# Tuning a nanobody against a Nocardioidaceae cupin

The target was a cupin from Nocardioidaceae, and the sequence used may be just one domain of the protein. The binding site spanned several strands and their neighbouring loops, and it was rich in acidic side chains.

Target sequence: MHIHREDESQTVYGGNFVGEVHLEMLDEAEDESKPDIARVSFEGAAVTHWHSHPGGQRLLILDGRARVGTESDGELQLEPGSFVYTPPGERHYHGSAQDGGCTMLAVTWGTTDWEDQTPPTIDTELDHHHNATTRSTK

Starting nanobody: QVQLVESGGGLVQAGGSLRLSCAASGIIFSEFSMAWYRQDPGKQRALVARINHVGRTKYDDSVKGRFTISRDNAKNTVHLQMNSLKPEDTAVYYCNAKDPAANQQYWGQGTQVTVSS

Predicted complex (target, then binder):
């Protein structure tokens, strides 16, 4: 049994993320059959770029409200306790759905294929379309 | 752009020692998790030792007490001190560098270690 007790998080600004992210690798894969396991905290409205994983990824929302988007499903908002599976090769992004941040457990197989493309901002895609359209038409 | 260059491999008799070195360029070395892997013919690469960005180490059970991984962030190098070598330690050893923030990793070309009985 191995216990991870110390905070070894790294702060990330930019690169493959929009905004500020704190990443802590809890368990590093020893080979490609095993996953990397990380705790990822998205500060404010931070979010990943679009990306995919050759072995897929699983996310568990630990705190705050998250958003996850794919080409086929669009963007969904998720609350703590929600579990997400993205299969091998599926392009997606994930991050905070709000200005208050969110934290996820990320279980990831293989080396991530990052893109330069950034996802939509939360003020443009989420708040105005859902609140205005759904309430007033019915 | 990213380069990992291993050195220090060779032929040694059982009970002997070798020190492997890996020089890294094209990365922010202090942010990376560094490791040594080995590959036996027909098998996947297997972790031998890892040292993360804060210096915490992890070893395969077969090498604990005999091998020591260390890093020198000023020189962008990682080392594997291999003591009390056995014939079963014979393999190609690869340097690995992993950026946890980007979930990206890089490999060296490998260095041969041969331990004769």
């Amino acid at each position: 049994m191995h216990i991870h007790r110390e905070d070894e998080s790294q702060t990330v600004y930019g690169g493959n993320f929009v905004g500020e992210v704190h990443l802590e690798m809890l368990d590093e894969a020893e080979d490609e059959s095993k996953p990397d396991i990380a705790r990822v905290s998205f500060e404010g409205a931070a979010v990943t770029h679009w990306h995919s994983h050759p072995g897929g990824q699983r996310l568990l929302i630990l705190d705050g409200r998250a958003r996850v988007g794919t080409e086929s499903d669009g963007e969904l908002q998720l609350e703590p306790g929600s579990f997400v599976y993205t299969p091998p090769g599926e392009r997606h992004y994930h991050g905070s759905a709000q200005d208050g941040g969110c934290t996820m457990l990320a279980v990831t197989w293989g080396t991530t294929d990052w893109e330069d493309q950034t996802p939509p901002t939360i003020d443009t895609e989420l708040d105005h379309h859902h609140n205005a359209t759904t309430r007033s038409t019915k | 752009q990213v380069q990992l260059v291993e050195s220090g491999g060779g032929l040694v008799q059982a009970g002997g020692s070798l020190r492997l070195s890996c020089a890294a360029s094209g990365i922010i070395f202090s942010e990376f998790s560094m490791a040594w892997y080995r590959q036996d013919p027909g098998k996947q690469r297997a972790l031998v030792a890892r040292i993360n960005h804060v210096g915490r180490t992890k070893y395969d059970d077969s090498v604990k007490g005999r091998f020591t991984i260390s890093r020198d962030n000023a020189k962008n190098t990682v080392h594997l001190q291999m003591n009390s070598l056995k014939p079963e330690d014979t393999a190609v050893y690869y340097c690995n560098a992993k950026d946890p923030a980007a979930n990206q990793q890089y490999w060296g070309q490998g260095t041969q270690v041969t331990v004769s009985s």

The structures and binding effects here were all computed, so experiments might show something different. Residues are numbered sequentially along each chain, not by an antibody scheme.

In the starting model, the nanobody's CDR1 and CDR2 loops faced target Glu8, Gln10 and Glu28, while framework residues met target Glu30. CDR3 reached target Val12, Met25, Asp36 and the stretch from Gly110 to Trp114. Each variant was made from the best design so far, called the baseline, and compared with it.

## 1. R56Y

Binder Arg56, in CDR2, formed a salt bridge with target Glu8 and a hydrogen bond to target His4. With tyrosine in its place, the nanobody was predicted to bind far less strongly, and the starting design remained the baseline.

The variant could not be placed reliably on the target. Tyrosine can donate a hydrogen bond but carries no positive charge, so losing the pairing with Glu8 was a plausible cause.

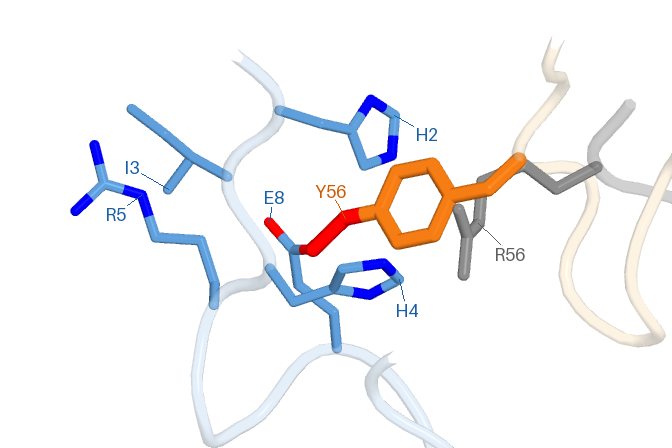
R56Y is shown with the old side chain in gray, the new one in orange, and target residues including His4 and Glu8 in blue. The close-ups each come from a single predicted structure, whose polar contacts are dashed; some don't hold up in repeat predictions, and the text doesn't count them.

## 2. P100I

Binder Pro100, in CDR3, rested against target Met25. The P100I variant was built from the baseline and came out as neither a stronger nor a weaker predicted binder, so proline stayed.

Isoleucine touched target Leu23 as well as Met25, and binder Arg50 gained a hydrogen bond to the backbone of target Ala29. The extra packing may have been offset by the loss of proline's backbone rigidity.

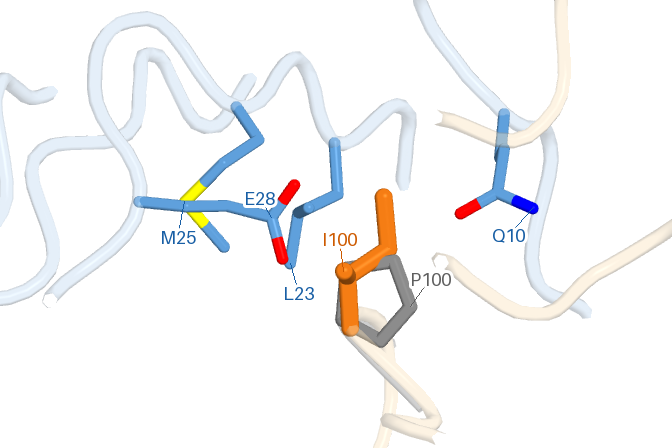
P100I is shown beside target Gln10, Leu23, Met25 and Glu28.

## 3. R50W

Binder Arg50, in CDR2, lay against target Glu28 and formed a salt bridge with it. The predicted effect of changing it to tryptophan was to reduce binding, and the mutation was dropped.

Tryptophan still lay against Glu28 and hydrogen-bonded to it, but the charge pairing was gone. Binder Tyr37 also lost its hydrogen bond to the backbone of target Glu30, which suggested that the bulky indole had disturbed the fit nearby.

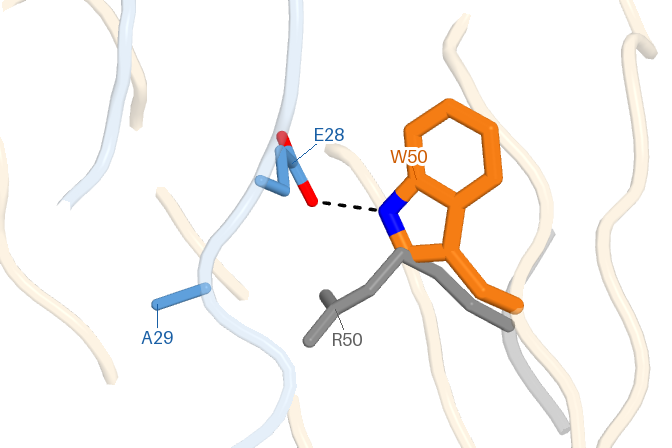
R50W is shown with target Glu28 and Ala29.

## 4. Q105D

Binder Gln105, in CDR3, only grazed target Thr111. With aspartate there, the modelled interface bound far worse, so glutamine was retained.

No dependable binding geometry emerged, and so faint an original contact did not explain the size of the loss. One possibility was that added negative charge was unwelcome near an acidic site.

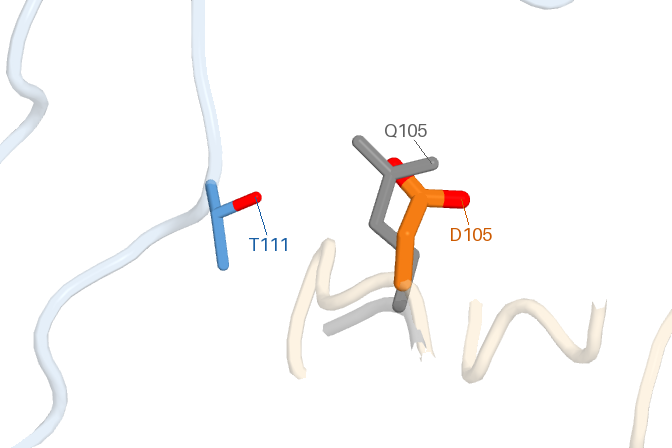
Q105D is shown next to target Thr111.

## 5. H53L

Binder His53, in CDR2, hydrogen-bonded to the backbone of target Glu8 and sat against Glu8 and Gln10. Bearing leucine instead, the nanobody was expected to bind far less strongly, and the baseline stood.

The prediction did not settle on a trustworthy complex. Leucine offers similar bulk but its side chain cannot hydrogen-bond, so filling the space was apparently not enough against this polar patch.

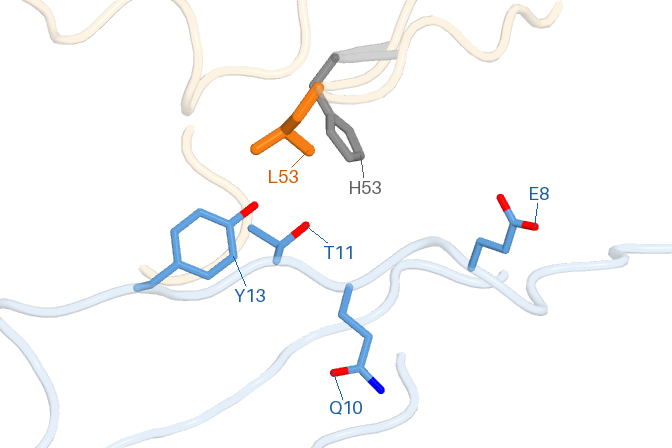
H53L is shown among target Glu8, Gln10, Thr11 and Tyr13.

## 6. H53F

This variant put phenylalanine in place of the same binder histidine, which touched target Gln10 and bonded to the Glu8 backbone. It was by far a weaker predicted binder than the baseline and was set aside.

Its position on the target was uncertain. Phenylalanine keeps a flat ring but lacks the ring nitrogens, so together with the leucine result it pointed to histidine's hydrogen bonding as the likely requirement.

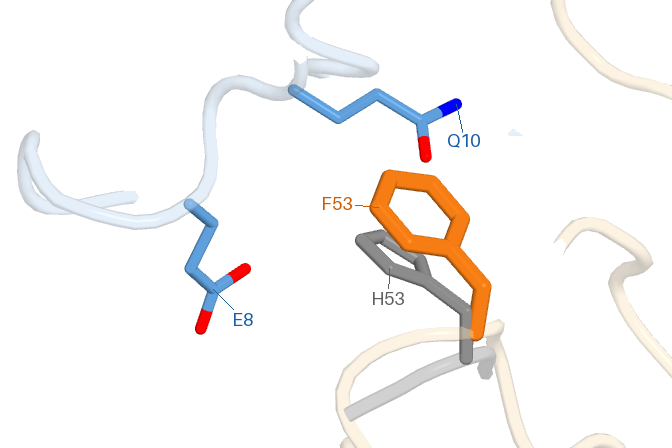
H53F is shown with target Glu8 and Gln10.

## 7. S33G

Binder Ser33, in CDR1, made a hydrogen bond to target Glu28. What the change to glycine did to computed binding was reduce it sharply, leaving the baseline unchanged.

There was no reliable complex to inspect. Glycine removes the hydroxyl and loosens the backbone, and either could have weakened the hold on Glu28.

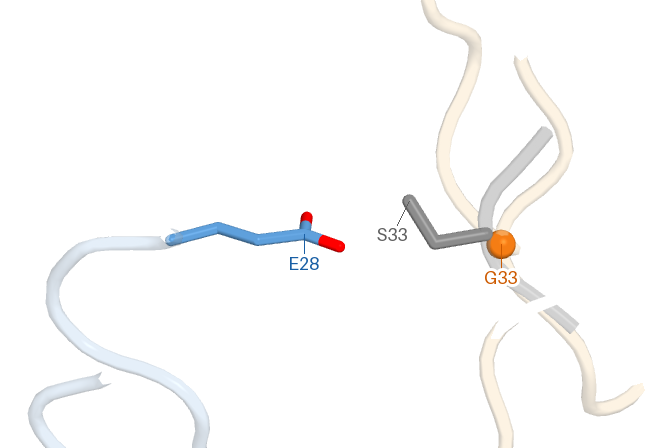
S33G is shown beside target Glu28.

## 8. P100Y

Here tyrosine replaced binder Pro100, the CDR3 residue lying on target Met25. The resulting interface was predicted to bind far worse, and proline was kept.

The model gave no convincing placement. Since isoleucine had been tolerated, losing proline alone was an unlikely explanation. More probably, the long aromatic side chain did not fit the space beside Met25.

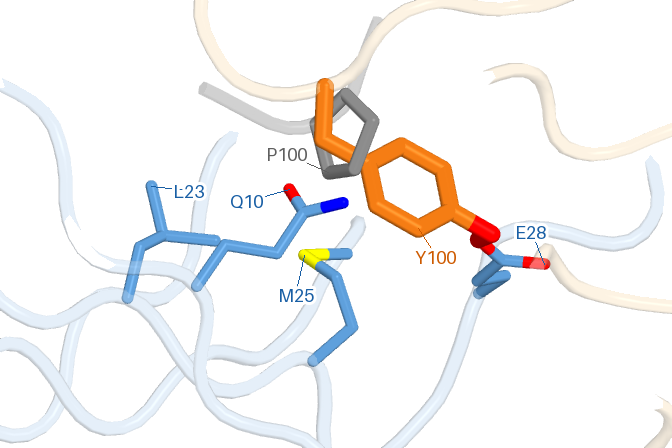
P100Y is shown with target Gln10, Leu23, Met25 and Glu28.

## 9. E31Q

Binder Glu31, in CDR1, used its backbone to hydrogen-bond to target Gln10. Carrying glutamine at this position, the nanobody was predicted to bind less strongly, so the mutation was not adopted.

Gln31 made the same backbone bond. The swap removed a charge while keeping nearly the same shape, and the contacts did not explain why it fared worse.

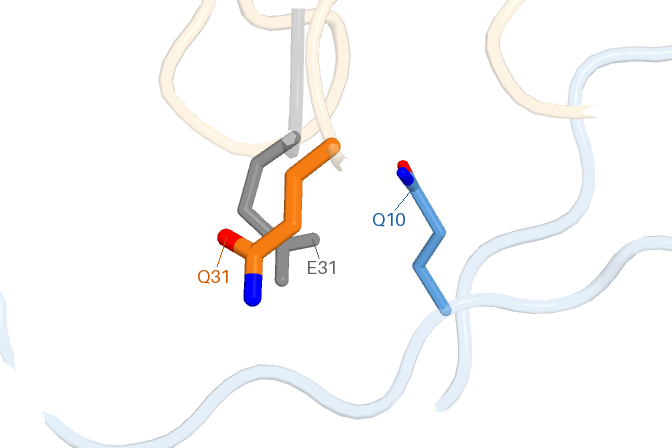
E31Q is shown next to target Gln10.

## 10. R56G

This mutation removed the side chain of binder Arg56, which had reached target His4 and Glu8. Compared with the baseline, the glycine variant was much the weaker binder in the calculations, and arginine stayed.

No credible bound arrangement was found. With a large neutral residue and a minimal one both faring badly, the position seemed to need arginine's long, positively charged reach toward Glu8.

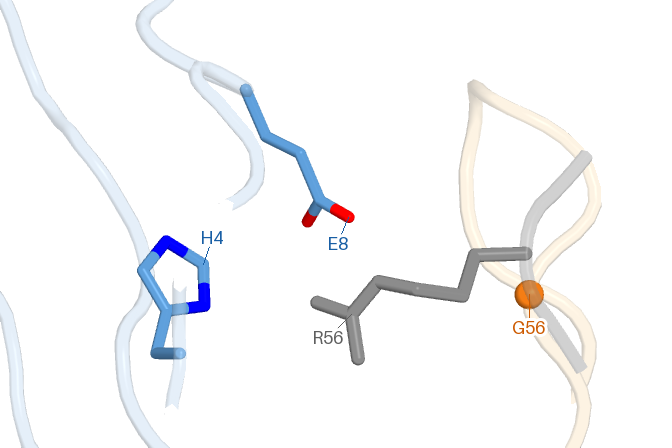
R56G is shown with target His4 and Glu8.

## 11. N103D

Binder Asn103, in CDR3, hydrogen-bonded to the backbone of target Gly110. It also nestled against target Thr112, bonding to it through both backbone and side chain. Switching to aspartate reduced predicted binding, and the baseline was retained.

Asp103 still touched and hydrogen-bonded to Thr112, but it lost the Gly110 bond and sat close to target Asp36. Trading an amide donor for a carboxylate probably hurt through both that lost bond and repulsion between like charges.

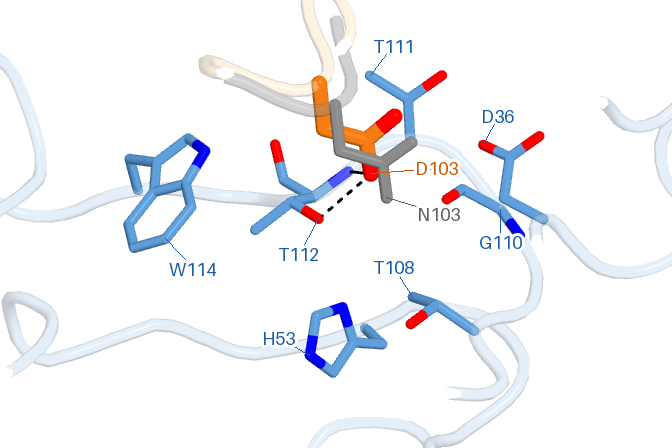
N103D is shown among target residues including Asp36, Gly110, Thr111 and Thr112.

## 12. S33I

Isoleucine took the place of binder Ser33, a hydrogen-bond partner of target Glu28. For this variant, the computed interface bound far worse, and the mutation was discarded.

The complex was too uncertain to read contacts from. Like glycine, isoleucine has no side-chain donor for Glu28, and its branched hydrocarbon would probably be a poor neighbour for a carboxylate.

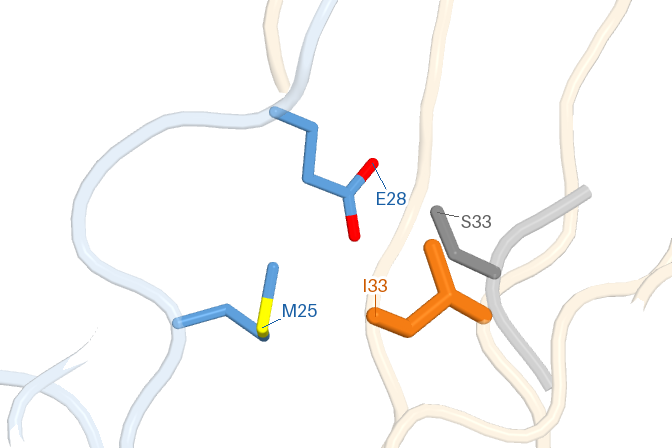
S33I is shown beside target Met25 and Glu28.

## 13. N103P

Binder Asn103 tied CDR3 to target Gly110 and Thr112, partly through a bond between the backbones. With proline substituted, the nanobody was expected to bind far less strongly, so asparagine remained.

The variant had no well-defined docking position. Proline lacks both the side-chain amide and the backbone NH, and it restricts loop shape, so it likely disrupted the pairing with this target loop.

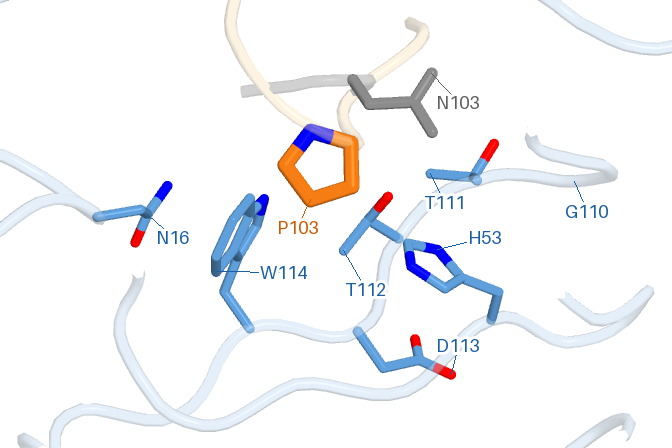
N103P is overlaid on the baseline's pose, near target residues including Gly110, Thr111, Thr112 and Trp114.

## 14. S33H

This variant exchanged binder Ser33, with its hydrogen bond to target Glu28, for histidine. It was a stronger predicted binder than the starting design and became the new baseline.

His33 kept a hydrogen bond to Glu28, lay against that residue, and also bonded to target Gln10. Elsewhere in the binder, Arg50 gained a hydrogen bond to the Glu28 backbone, His53 gained one to Gln10, and Arg56 settled against target Glu8. Unlike glycine or isoleucine, histidine preserved hydrogen bonding, and its longer reach probably helped by bridging separate parts of the site.

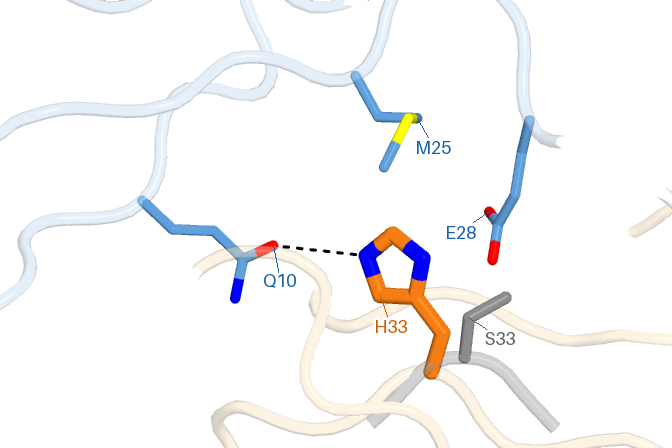
S33H is shown with target Gln10, Met25 and Glu28.

## 15. E31T

On the S33H baseline, threonine replaced binder Glu31, whose backbone bonded to target Gln10. This did essentially nothing to predicted binding, and glutamate was kept.

Thr31 preserved the backbone bond, although binder His33 and His53 lost their hydrogen bonds to Gln10 and binder Arg56 no longer leaned on target Glu8. Those contacts therefore did not track the outcome closely. The result also suggested that negative charge at position 31 was dispensable, at least in this background.

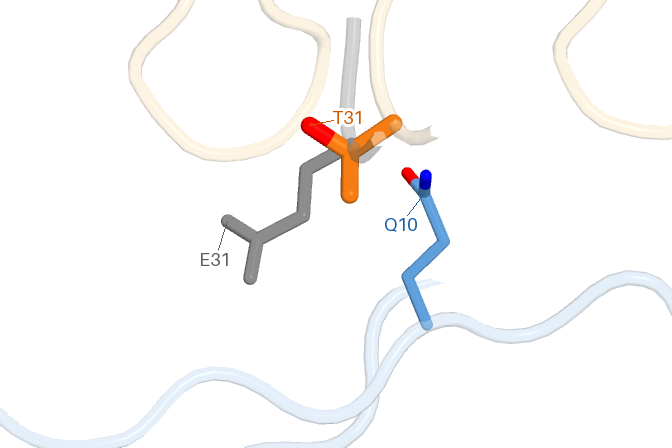
E31T is shown beside target Gln10.

## 16. A101V

Binder Ala101, in CDR3, touched target Val12. With valine there, the modelled interface bound better, and A101V joined S33H in the baseline.

Val101 kept the Val12 contact and extended to target Phe17 and Leu23. These residues formed a hydrophobic patch, and valine's extra methyl groups likely covered nonpolar surface that alanine was too short to reach.

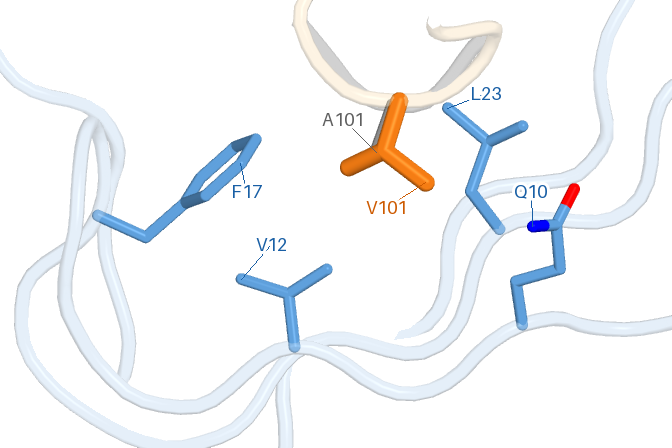
A101V is shown among target Gln10, Val12, Phe17 and Leu23.

## 17. H53S

In this baseline, binder His53 sat against target Glu8 and Gln10, hydrogen-bonding to Gln10 and the Glu8 backbone. Bearing serine instead, the nanobody was predicted to bind far less strongly, so histidine stayed.

Ser53 made only glancing contact with Gln10, and binder His33 lost its own bond to that residue. Serine is polar but was probably too short. Read alongside leucine and phenylalanine, it suggested that this position needed size and polarity together.

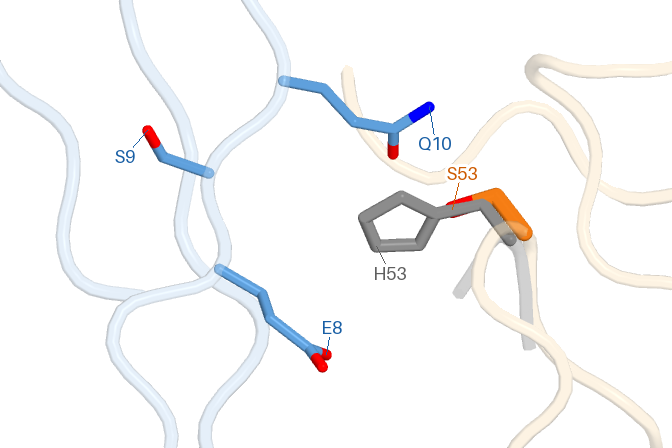
H53S is shown with target Glu8, Ser9 and Gln10.

## 18. E31G

Glycine replaced binder Glu31, which contacted target Gln10 through its backbone. This variant was by far the weaker predicted binder, and the baseline held.

It yielded no secure placement on the target. Glycine could in principle make the same backbone bond, so the contacts offered no direct explanation. Added flexibility in CDR1 might account for its faring worse than glutamine or threonine had.

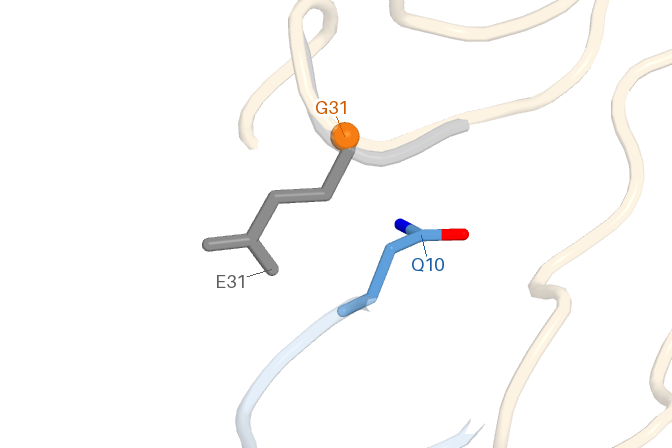
E31G is overlaid on the baseline's pose, next to target Gln10.

## The final design and what the predictions favored

The best design overall carried S33H and A101V. It was predicted to bind far better than the starting nanobody, although confidence in its modelled interface was only moderate.

Final nanobody: QVQLVESGGGLVQAGGSLRLSCAASGIIFSEFHMAWYRQDPGKQRALVARINHVGRTKYDDSVKGRFTISRDNAKNTVHLQMNSLKPEDTAVYYCNAKDPVANQQYWGQGTQVTVSS

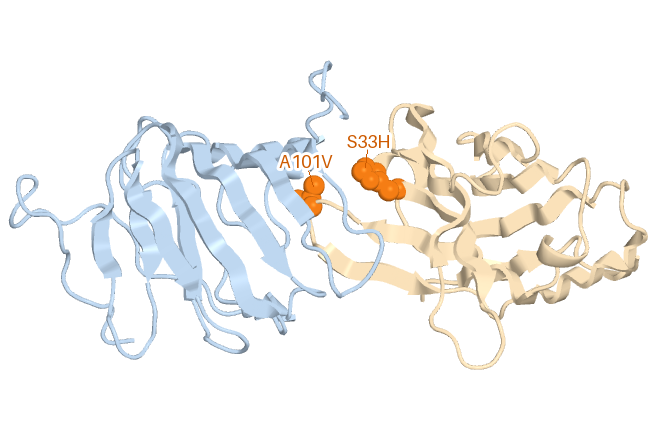
The whole final complex is shown with the target in pale blue, the binder in pale orange, and the side chains changed by S33H and A101V as orange spheres.

Against this acidic site, the predictions favored positive charges and hydrogen-bond donors. In the final model, binder Arg50 paired with target Glu28, and binder Arg56 with target Glu6 and Glu8. Binder Lys58 paired with target Glu30, and binder Lys98 with target Glu28 and Asp36, though neither lysine was varied. Histidine was the preferred residue among those tried at binder positions 33 and 53, where a polar ring could span from target Gln10 to Glu28 or Glu8.

In CDR3, the models favored a compact hydrophobic residue, valine, at binder position 101 to cover target Val12, Phe17 and Leu23. They also favored asparagine at 103 to pair with the target loop at Gly110 and Thr112. Binder position 100 accepted proline or isoleucine, and position 31 in CDR1 accepted glutamate or threonine.

The binder changes to avoid, by these predictions, were neutral replacements for Arg50 or Arg56, aspartate at 103 or 105, and nonpolar or undersized residues at 33 and 53. Tyrosine at 100, proline at 103, and glycine or glutamine at 31 were also disfavored.